Engineering a nanobody against a CsbD-like protein

A helical tryptophan, with its broad indole ring, is the most distinctive residue of the site considered here. It belongs to the target, a CsbD-like domain-containing protein from Bacteroidota. All structures and binding effects described below are inferred by computation rather than observed in experiments.

Target sequence: MDANNNGIDDATELRARGNWNEIKGQTKQKWSNLTDDDLHYEEGKQDEWYGRLQQKTGETIDDIKHWFQRTF

Starting nanobody sequence: QVQLQESGGGLVQAGGSLRLSCAASGFTVSTYNMGWYRQAPGKEREFVAWILFPGITDYADSVKGRFTISRDNAKNTVYLQMNSLKPEDTAVYYCARIENPDSGRVAYWGQGTQVTVSS

In the starting model, that tryptophan, target Trp20, meets binder Leu52, Pro101 and Asp102. Of the binder's three recognition loops, CDR1 lies against target Glu43, Gly44 and Gln46, while CDR2 covers a largely nonpolar surface that includes target Ile23, Trp49, Tyr50, Phe68 and Phe72. CDR3 forms salt bridges with target Lys24 and Glu43. Every mutation is in the binder, and each mutant is compared with the parent, the best design up to that point.

1. Proline 101, a CDR3 residue resting on target Trp20, is changed to leucine. Predicted binding is essentially unchanged, and the parent is kept. Leucine also reaches the indole, but the binder shifts, losing contacts from its Pro54 to target Phe68 and from its Asp102 to target Trp20.

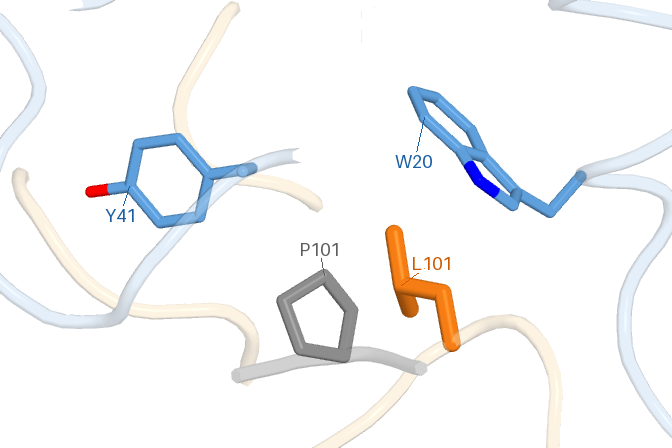
Proline 101 to leucine beside target Trp20 and Tyr41, with the old side chain gray, the new one orange and target residues blue. Dashes in these pictures mark polar contacts in a single prediction; a bond that most other predictions lack is treated as absent in the text.

2. This mutant combines isoleucine 56 to valine in CDR2 with alanine 107 to serine in CDR3. The isoleucine touches target Ile23, Phe68 and Phe72, whereas the alanine has no consistent partner. Predicted binding stays about level, so neither is adopted. Valine keeps the same nonpolar contacts, and serine adds a hydrogen bond to target Glu43 without evident net benefit.

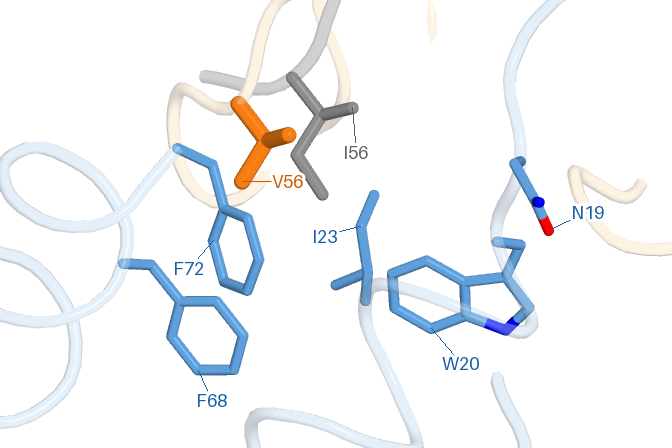
Isoleucine 56 to valine, with target Ile23, Phe68 and Phe72.

3. Isoleucine 98 to glutamate alters a CDR3 residue that only grazes target Glu43. Predicted binding is reduced, and the parent stands. The mutant cannot be placed reliably on the target, so repulsion between the two carboxylates is only a possible explanation.

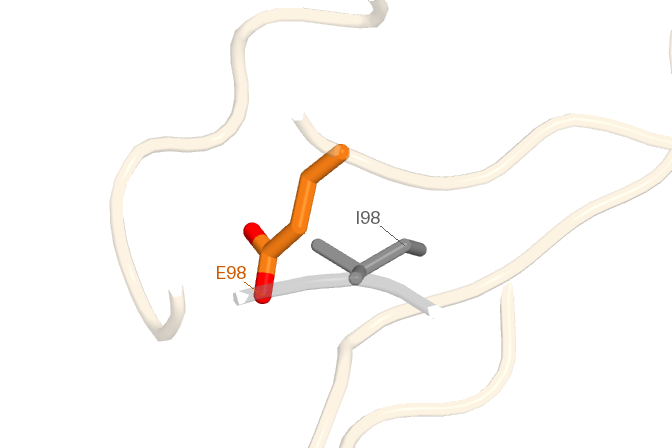
Isoleucine 98 to glutamate, with no target residue near enough to draw.

4. Proline 54 to isoleucine in CDR2 accompanies glutamate 99 to alanine and serine 103 to threonine in CDR3. The proline contacts target Phe68, the glutamate brushes target Glu43, and the serine has no regular partner. Predicted binding is improved, and this mutant becomes the parent. In a shifted pose, binder Ile54 reaches target Trp49 as well as Phe68, and binder Trp50 gains target Trp20. Ala99 and Thr103 remain at the binder's margin. Fuller hydrophobic packing and removal of a negative charge near target Glu43 may both contribute.

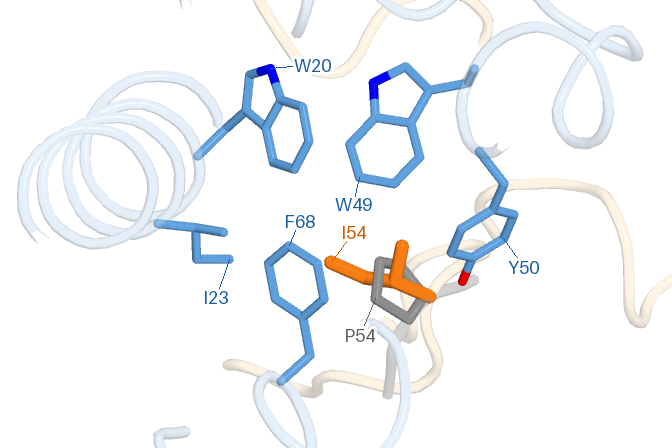
Proline 54 to isoleucine among target Trp20, Ile23, Trp49, Tyr50 and Phe68.

5. Two CDR2 mutations come together, tryptophan 50 to serine and isoleucine 56 to threonine. The tryptophan hydrogen-bonds to target Asn19 and leans on Trp20, while the isoleucine meets target Ile23, Phe68 and Phe72. With predicted binding much the same, the parent remains. Serine makes no lasting contact and threonine loses target Phe68, but new packing of binder Tyr37 on target Ile8 and binder Phe53 on target Trp20 may compensate.

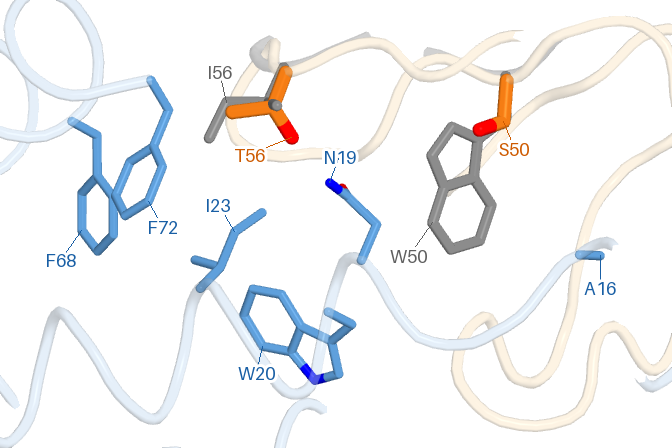
Tryptophan 50 to serine and isoleucine 56 to threonine, with target Asn19, Trp20, Ile23 and Phe68.

6. Phenylalanine 53 to leucine is paired with threonine 103 to tryptophan. The CDR2 phenylalanine sits against target Tyr41, Gln46 and Trp49, and the threonine skims target Glu13 and Arg17. Predicted binding is greatly reduced, and both mutations are discarded. No dependable model of the complex emerges. Leucine may be a poor substitute for a flat ring among aromatic neighbors, although the bulky tryptophan could also be responsible.

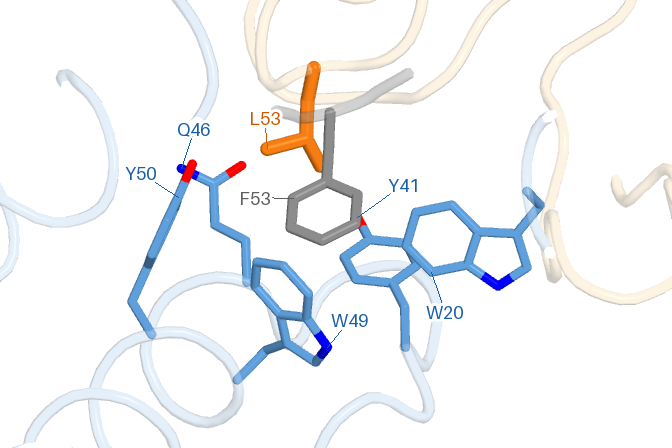
Phenylalanine 53 to leucine, with target Tyr41, Gln46 and Trp49.

7. Phenylalanine 53 to leucine now comes with asparagine 33 to arginine, at a CDR1 position lightly touching target Tyr41. The parent is retained because predicted binding falls sharply, again with no reliable placement. The shared leucine strengthens the suspicion that the ring matters, though neither mutant isolates it.

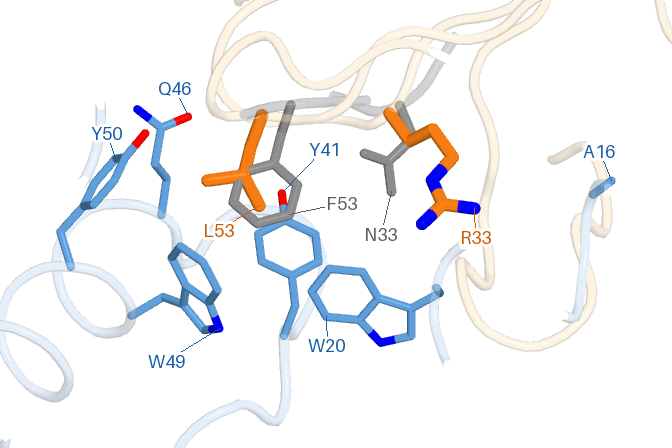
Phenylalanine 53 to leucine and asparagine 33 to arginine, with target Trp20, Tyr41 and Trp49.

8. The mutations are threonine 31 to isoleucine, phenylalanine 53 to tyrosine and proline 101 to aspartate. The CDR1 threonine touches target Gln46 and has a backbone hydrogen bond with Tyr41. The phenylalanine shares those partners, and the proline lies on target Trp20 and Tyr41. A large reduction in predicted binding leaves the parent in place. The pose is uncertain, but burying a hydroxyl or a charge among aromatic rings could be costly.

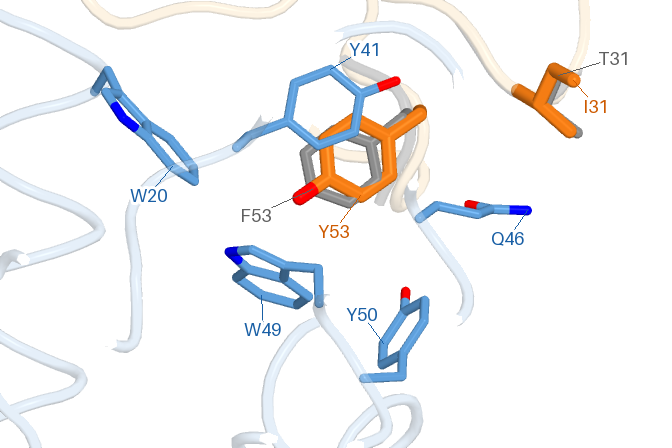
Phenylalanine 53 to tyrosine and threonine 31 to isoleucine, overlaid on the parent's pose near target Tyr41, Gln46 and Trp49.

9. Threonine 31 to glutamine, asparagine 33 to valine and proline 101 to valine all alter residues bordering target Tyr41. Predicted binding is reduced, and none is carried forward. Glutamine preserves the backbone hydrogen bond but loses target Gln46. Binder Val101 keeps target Trp20 but loses Tyr41, and binder Asp102 no longer packs against the indole. This thinner packing plausibly accounts for the decline.

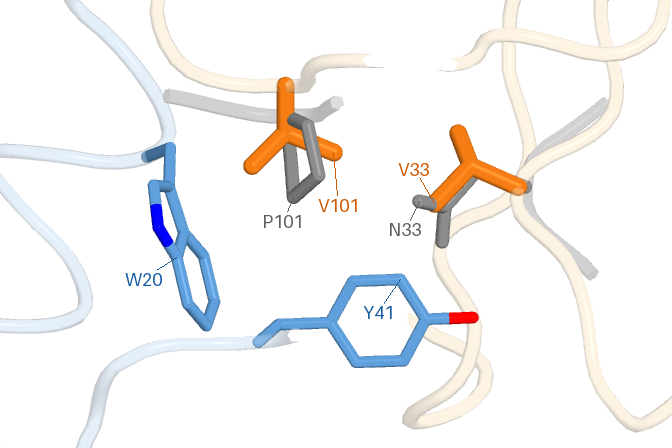
Proline 101 to valine and asparagine 33 to valine, with target Trp20 and Tyr41.

10. Threonine 31 to asparagine, beside target Tyr41 and Gln46, is joined by isoleucine 56 to valine, over target Ile23, Phe68 and Phe72. The pair improves predicted binding and gives a new parent. Asparagine retains target Gln46 but loses the backbone hydrogen bond, and valine keeps its predecessor's partners. Binder Ile54 gains target Tyr50, and binder Trp109 gains target Asn4. The benefit may therefore be indirect, and cannot be assigned to either mutation alone.

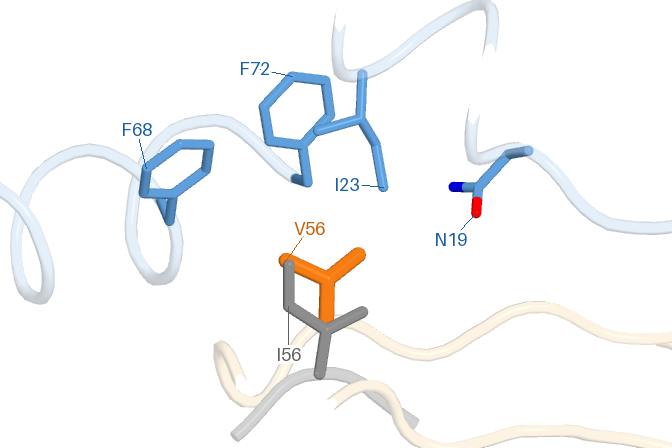
Isoleucine 56 to valine, with target Asn19, Ile23, Phe68 and Phe72.

11. Valine 56 to isoleucine, on that same nonpolar patch, is combined with alanine 107 to valine, at the edge of target Glu43. Predicted binding is reduced, so the parent stays. Isoleucine finds no additional partner, and the new valine makes only glancing contacts. Binder Trp50 loses its hydrogen bond to target Asn19, and both it and binder Asp58 lose packing there, suggesting that added bulk disturbs the neighboring fit.

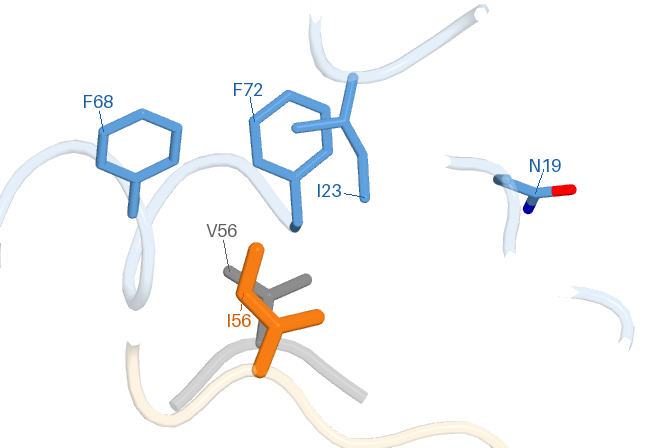
Valine 56 to isoleucine, with target Asn19, Ile23, Phe68 and Phe72.

12. In CDR1, asparagine 31 to serine and tyrosine 32 to aspartate replace residues that cover target Gln46 and target Glu43 and Gly44, respectively. The mutant has reduced predicted binding and is set aside. Serine restores the backbone hydrogen bond with target Tyr41 but gives up Gln46. Aspartate hardly reaches the surface the ring covered, and its charge may repel target Glu43.

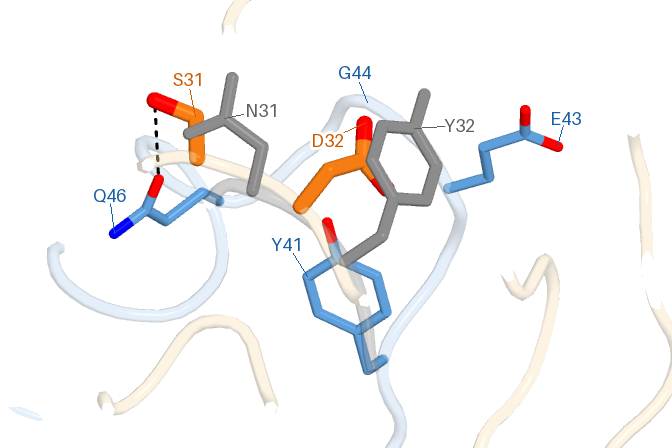
Tyrosine 32 to aspartate and asparagine 31 to serine, with target Tyr41, Glu43, Gly44 and Gln46.

13. Tyrosine 32 to leucine is tried with isoleucine 54 to methionine. The tyrosine covers target Glu43 and Gly44, and the isoleucine meets target Trp49, Tyr50 and Phe68. Predicted binding is strongly reduced, and the parent continues. Leucine makes only faint contacts, while methionine keeps target Phe68 but trades Trp49 and Tyr50 for Trp20. Both replacements are hydrophobic, which suggests that shape matters too.

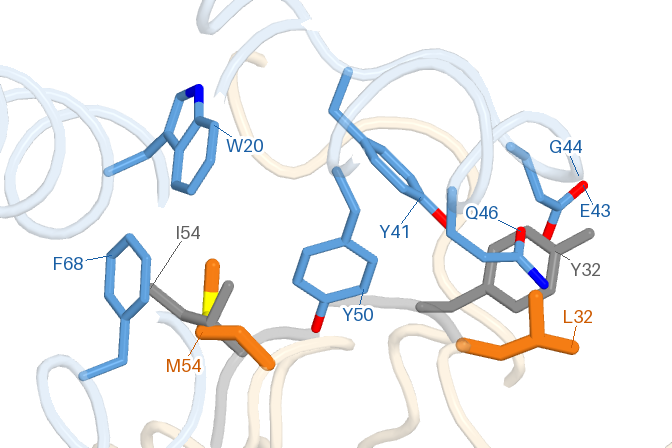
Isoleucine 54 to methionine and tyrosine 32 to leucine, with target Trp20, Glu43, Gly44 and Phe68.

14. CDR3 receives aspartate 102 to serine, threonine 103 to phenylalanine and valine 106 to threonine. The aspartate hydrogen-bonds to target Trp20 and pairs with Lys24, while the other two make little or no contact. Predicted binding drops steeply, and the set is rejected. The salt bridge disappears, phenylalanine settles on target His40 through Glu43, and the binder shifts, separating its Leu52 from target Trp20. Either the lost charge pair or the new ring could drive this rearrangement.

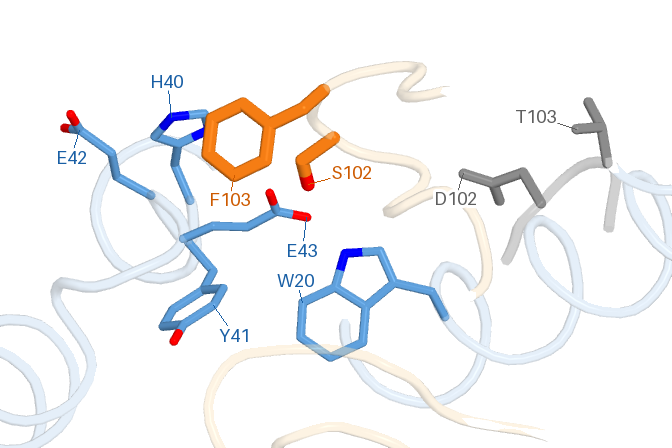
Threonine 103 to phenylalanine and aspartate 102 to serine near target Trp20 and His40 through Glu43, with the parent overlaid on the new pose.

15. Tryptophan 50 to threonine is coupled with glycine 104 to phenylalanine. The tryptophan engages target Asn19 and Trp20, and the CDR3 glycine just reaches target Ala16. There is no appreciable change in predicted binding, and no change of parent. The pose shifts, threonine has no steady partner, and phenylalanine lies against target Ala16. As in mutant 5, new contacts may offset the missing indole.

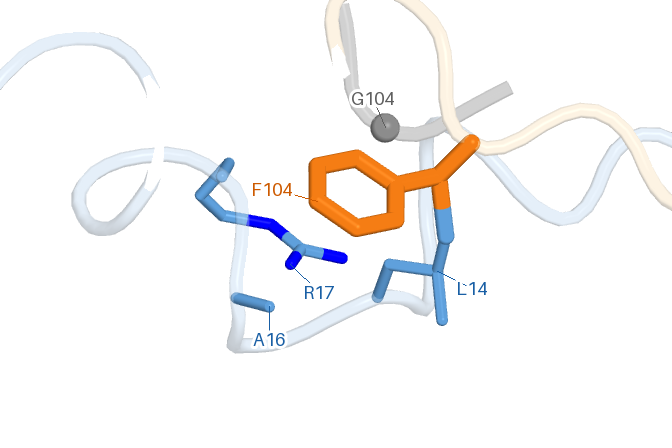
Glycine 104 to phenylalanine, with target Leu14, Ala16 and Arg17.

16. This mutant carries phenylalanine 53 to tryptophan, isoleucine 54 to threonine and arginine 97 to lysine. The first two old residues share target Trp49 and Tyr50, and the CDR3 arginine forms a salt bridge with target Glu43. Predicted binding is greatly reduced, so the parent is kept. Lysine preserves the bridge, but both CDR2 positions lose target Tyr50, and tryptophan exchanges target Gln46 for Trp20. An oversized ring with a polar neighbor may suit this aromatic surface poorly.

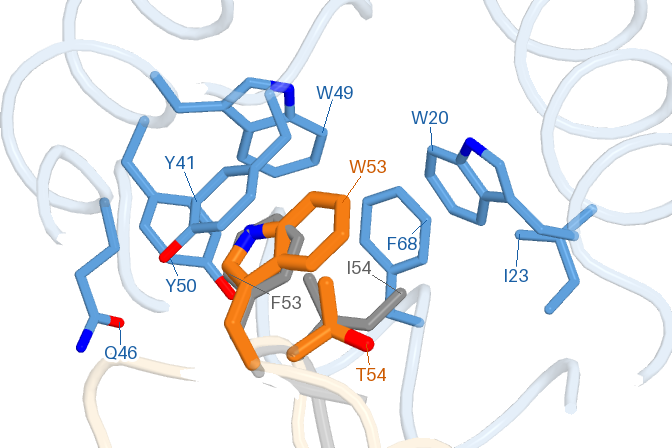
Phenylalanine 53 to tryptophan and isoleucine 54 to threonine, with target Trp20, Gln46, Trp49 and Tyr50.

17. Arginine 97 to lysine now accompanies valine 106 to isoleucine and tyrosine 108 to asparagine, all in CDR3. The arginine pairs with target Glu43, the valine lacks a stable contact, and the tyrosine grazes target Asn4. Reduced predicted binding rules the mutant out. Lysine still pairs with target Glu43, and although binder Trp109 loses target Asn4, the contacts offer no clear explanation.

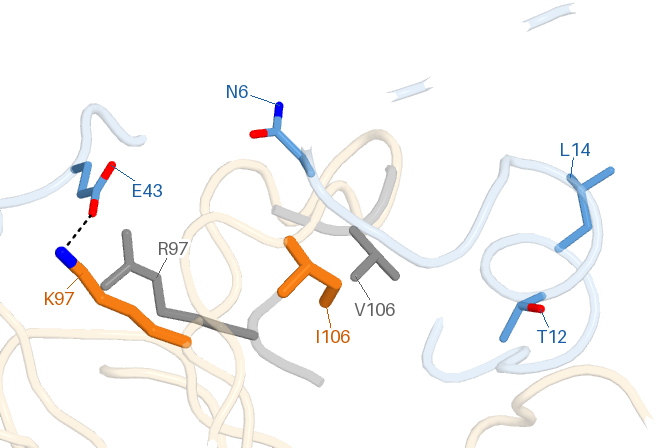
Arginine 97 to lysine and valine 106 to isoleucine, with target Asn6, Thr12, Leu14 and Glu43.

18. Alanine 107 to serine is made alone, where the alanine lightly touches target Glu43. Predicted binding is improved, making this mutant the parent. Serine hydrogen-bonds to that glutamate, binder Arg97 now packs against it too, and binder Ile54 gains target Ile23. A small hydroxyl donor probably complements the carboxylate without crowding it. The same bond brings no net gain in mutant 2, so its value appears to depend on the surrounding sequence.

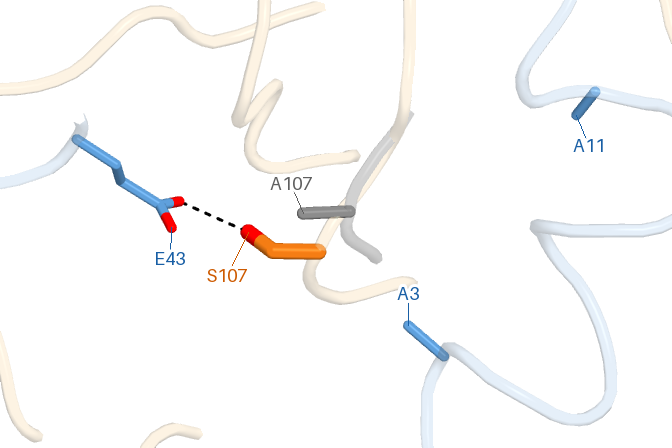
Alanine 107 to serine, with target Ala3, Ala11 and Glu43.

19. Aspartate 58 to isoleucine is combined with threonine 103 to aspartate. The CDR2 aspartate hydrogen-bonds to the backbone of target Asn19, and the threonine skirts target Thr12, Glu13 and Arg17. Predicted binding is practically unchanged, and the parent stands. In a shifted pose, isoleucine contacts target Ala16, Asn19 and Ile23, while binder Trp50 loses its bond to target Asn19 and its packing on Trp20. Gains and losses seem to cancel.

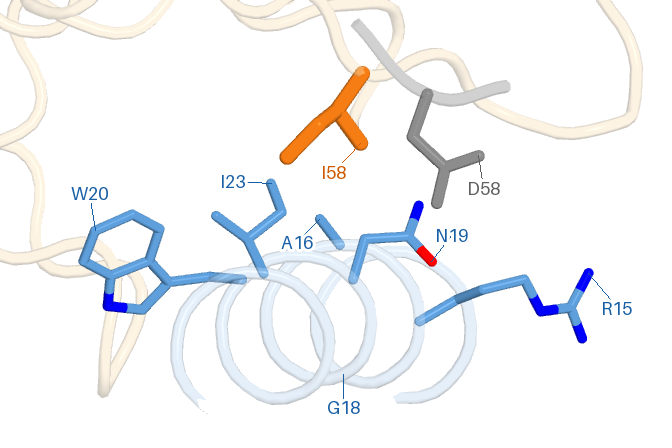
Aspartate 58 to isoleucine, with target Ala16, Asn19 and Ile23.

The best design overall is mutant 18, whose predicted binding is greatly improved over the start and whose interface is modeled with confidence. It carries Asn31, Ile54, Val56, Ala99, Thr103 and Ser107.

Final nanobody sequence: QVQLQESGGGLVQAGGSLRLSCAASGFTVSNYNMGWYRQAPGKEREFVAWILFIGVTDYADSVKGRFTISRDNAKNTVYLQMNSLKPEDTAVYYCARIANPDTGRVSYWGQGTQVTVSS

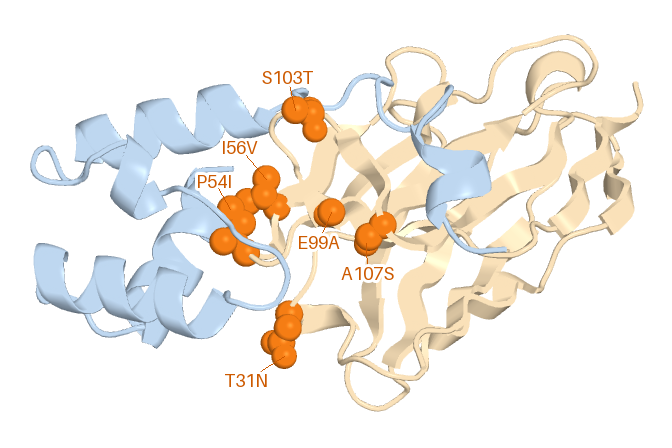
The final complex, with the target pale blue, the binder pale orange and side chains that differ from the start as orange spheres.

The predictions favor a closely fitted hydrophobic CDR2. Phenylalanine at binder position 53 meets target Trp20, Tyr41, Gln46, Trp49 and Tyr50, while branched aliphatic residues at 54 and 56 extend the cover to target Ile23, Phe68 and Phe72. Binder Leu52 and Pro101 flank target Trp20, with an aspartate at 102 to pair with target Lys24. Around target Glu43, the favored binder residues are tyrosine at 32, arginine at 97 and a small hydrogen-bond donor at 107. Binder positions 50 and 58 appear more tolerant when other contacts compensate.

Although most mutations are tested in groups, the predictions argue against replacing binder Phe53, even with another aromatic residue, against substituting methionine or threonine at 54, and against giving up the ring at 32 or the charge at 102. They also disfavor acidic side chains at 32 and 98, close to target Glu43.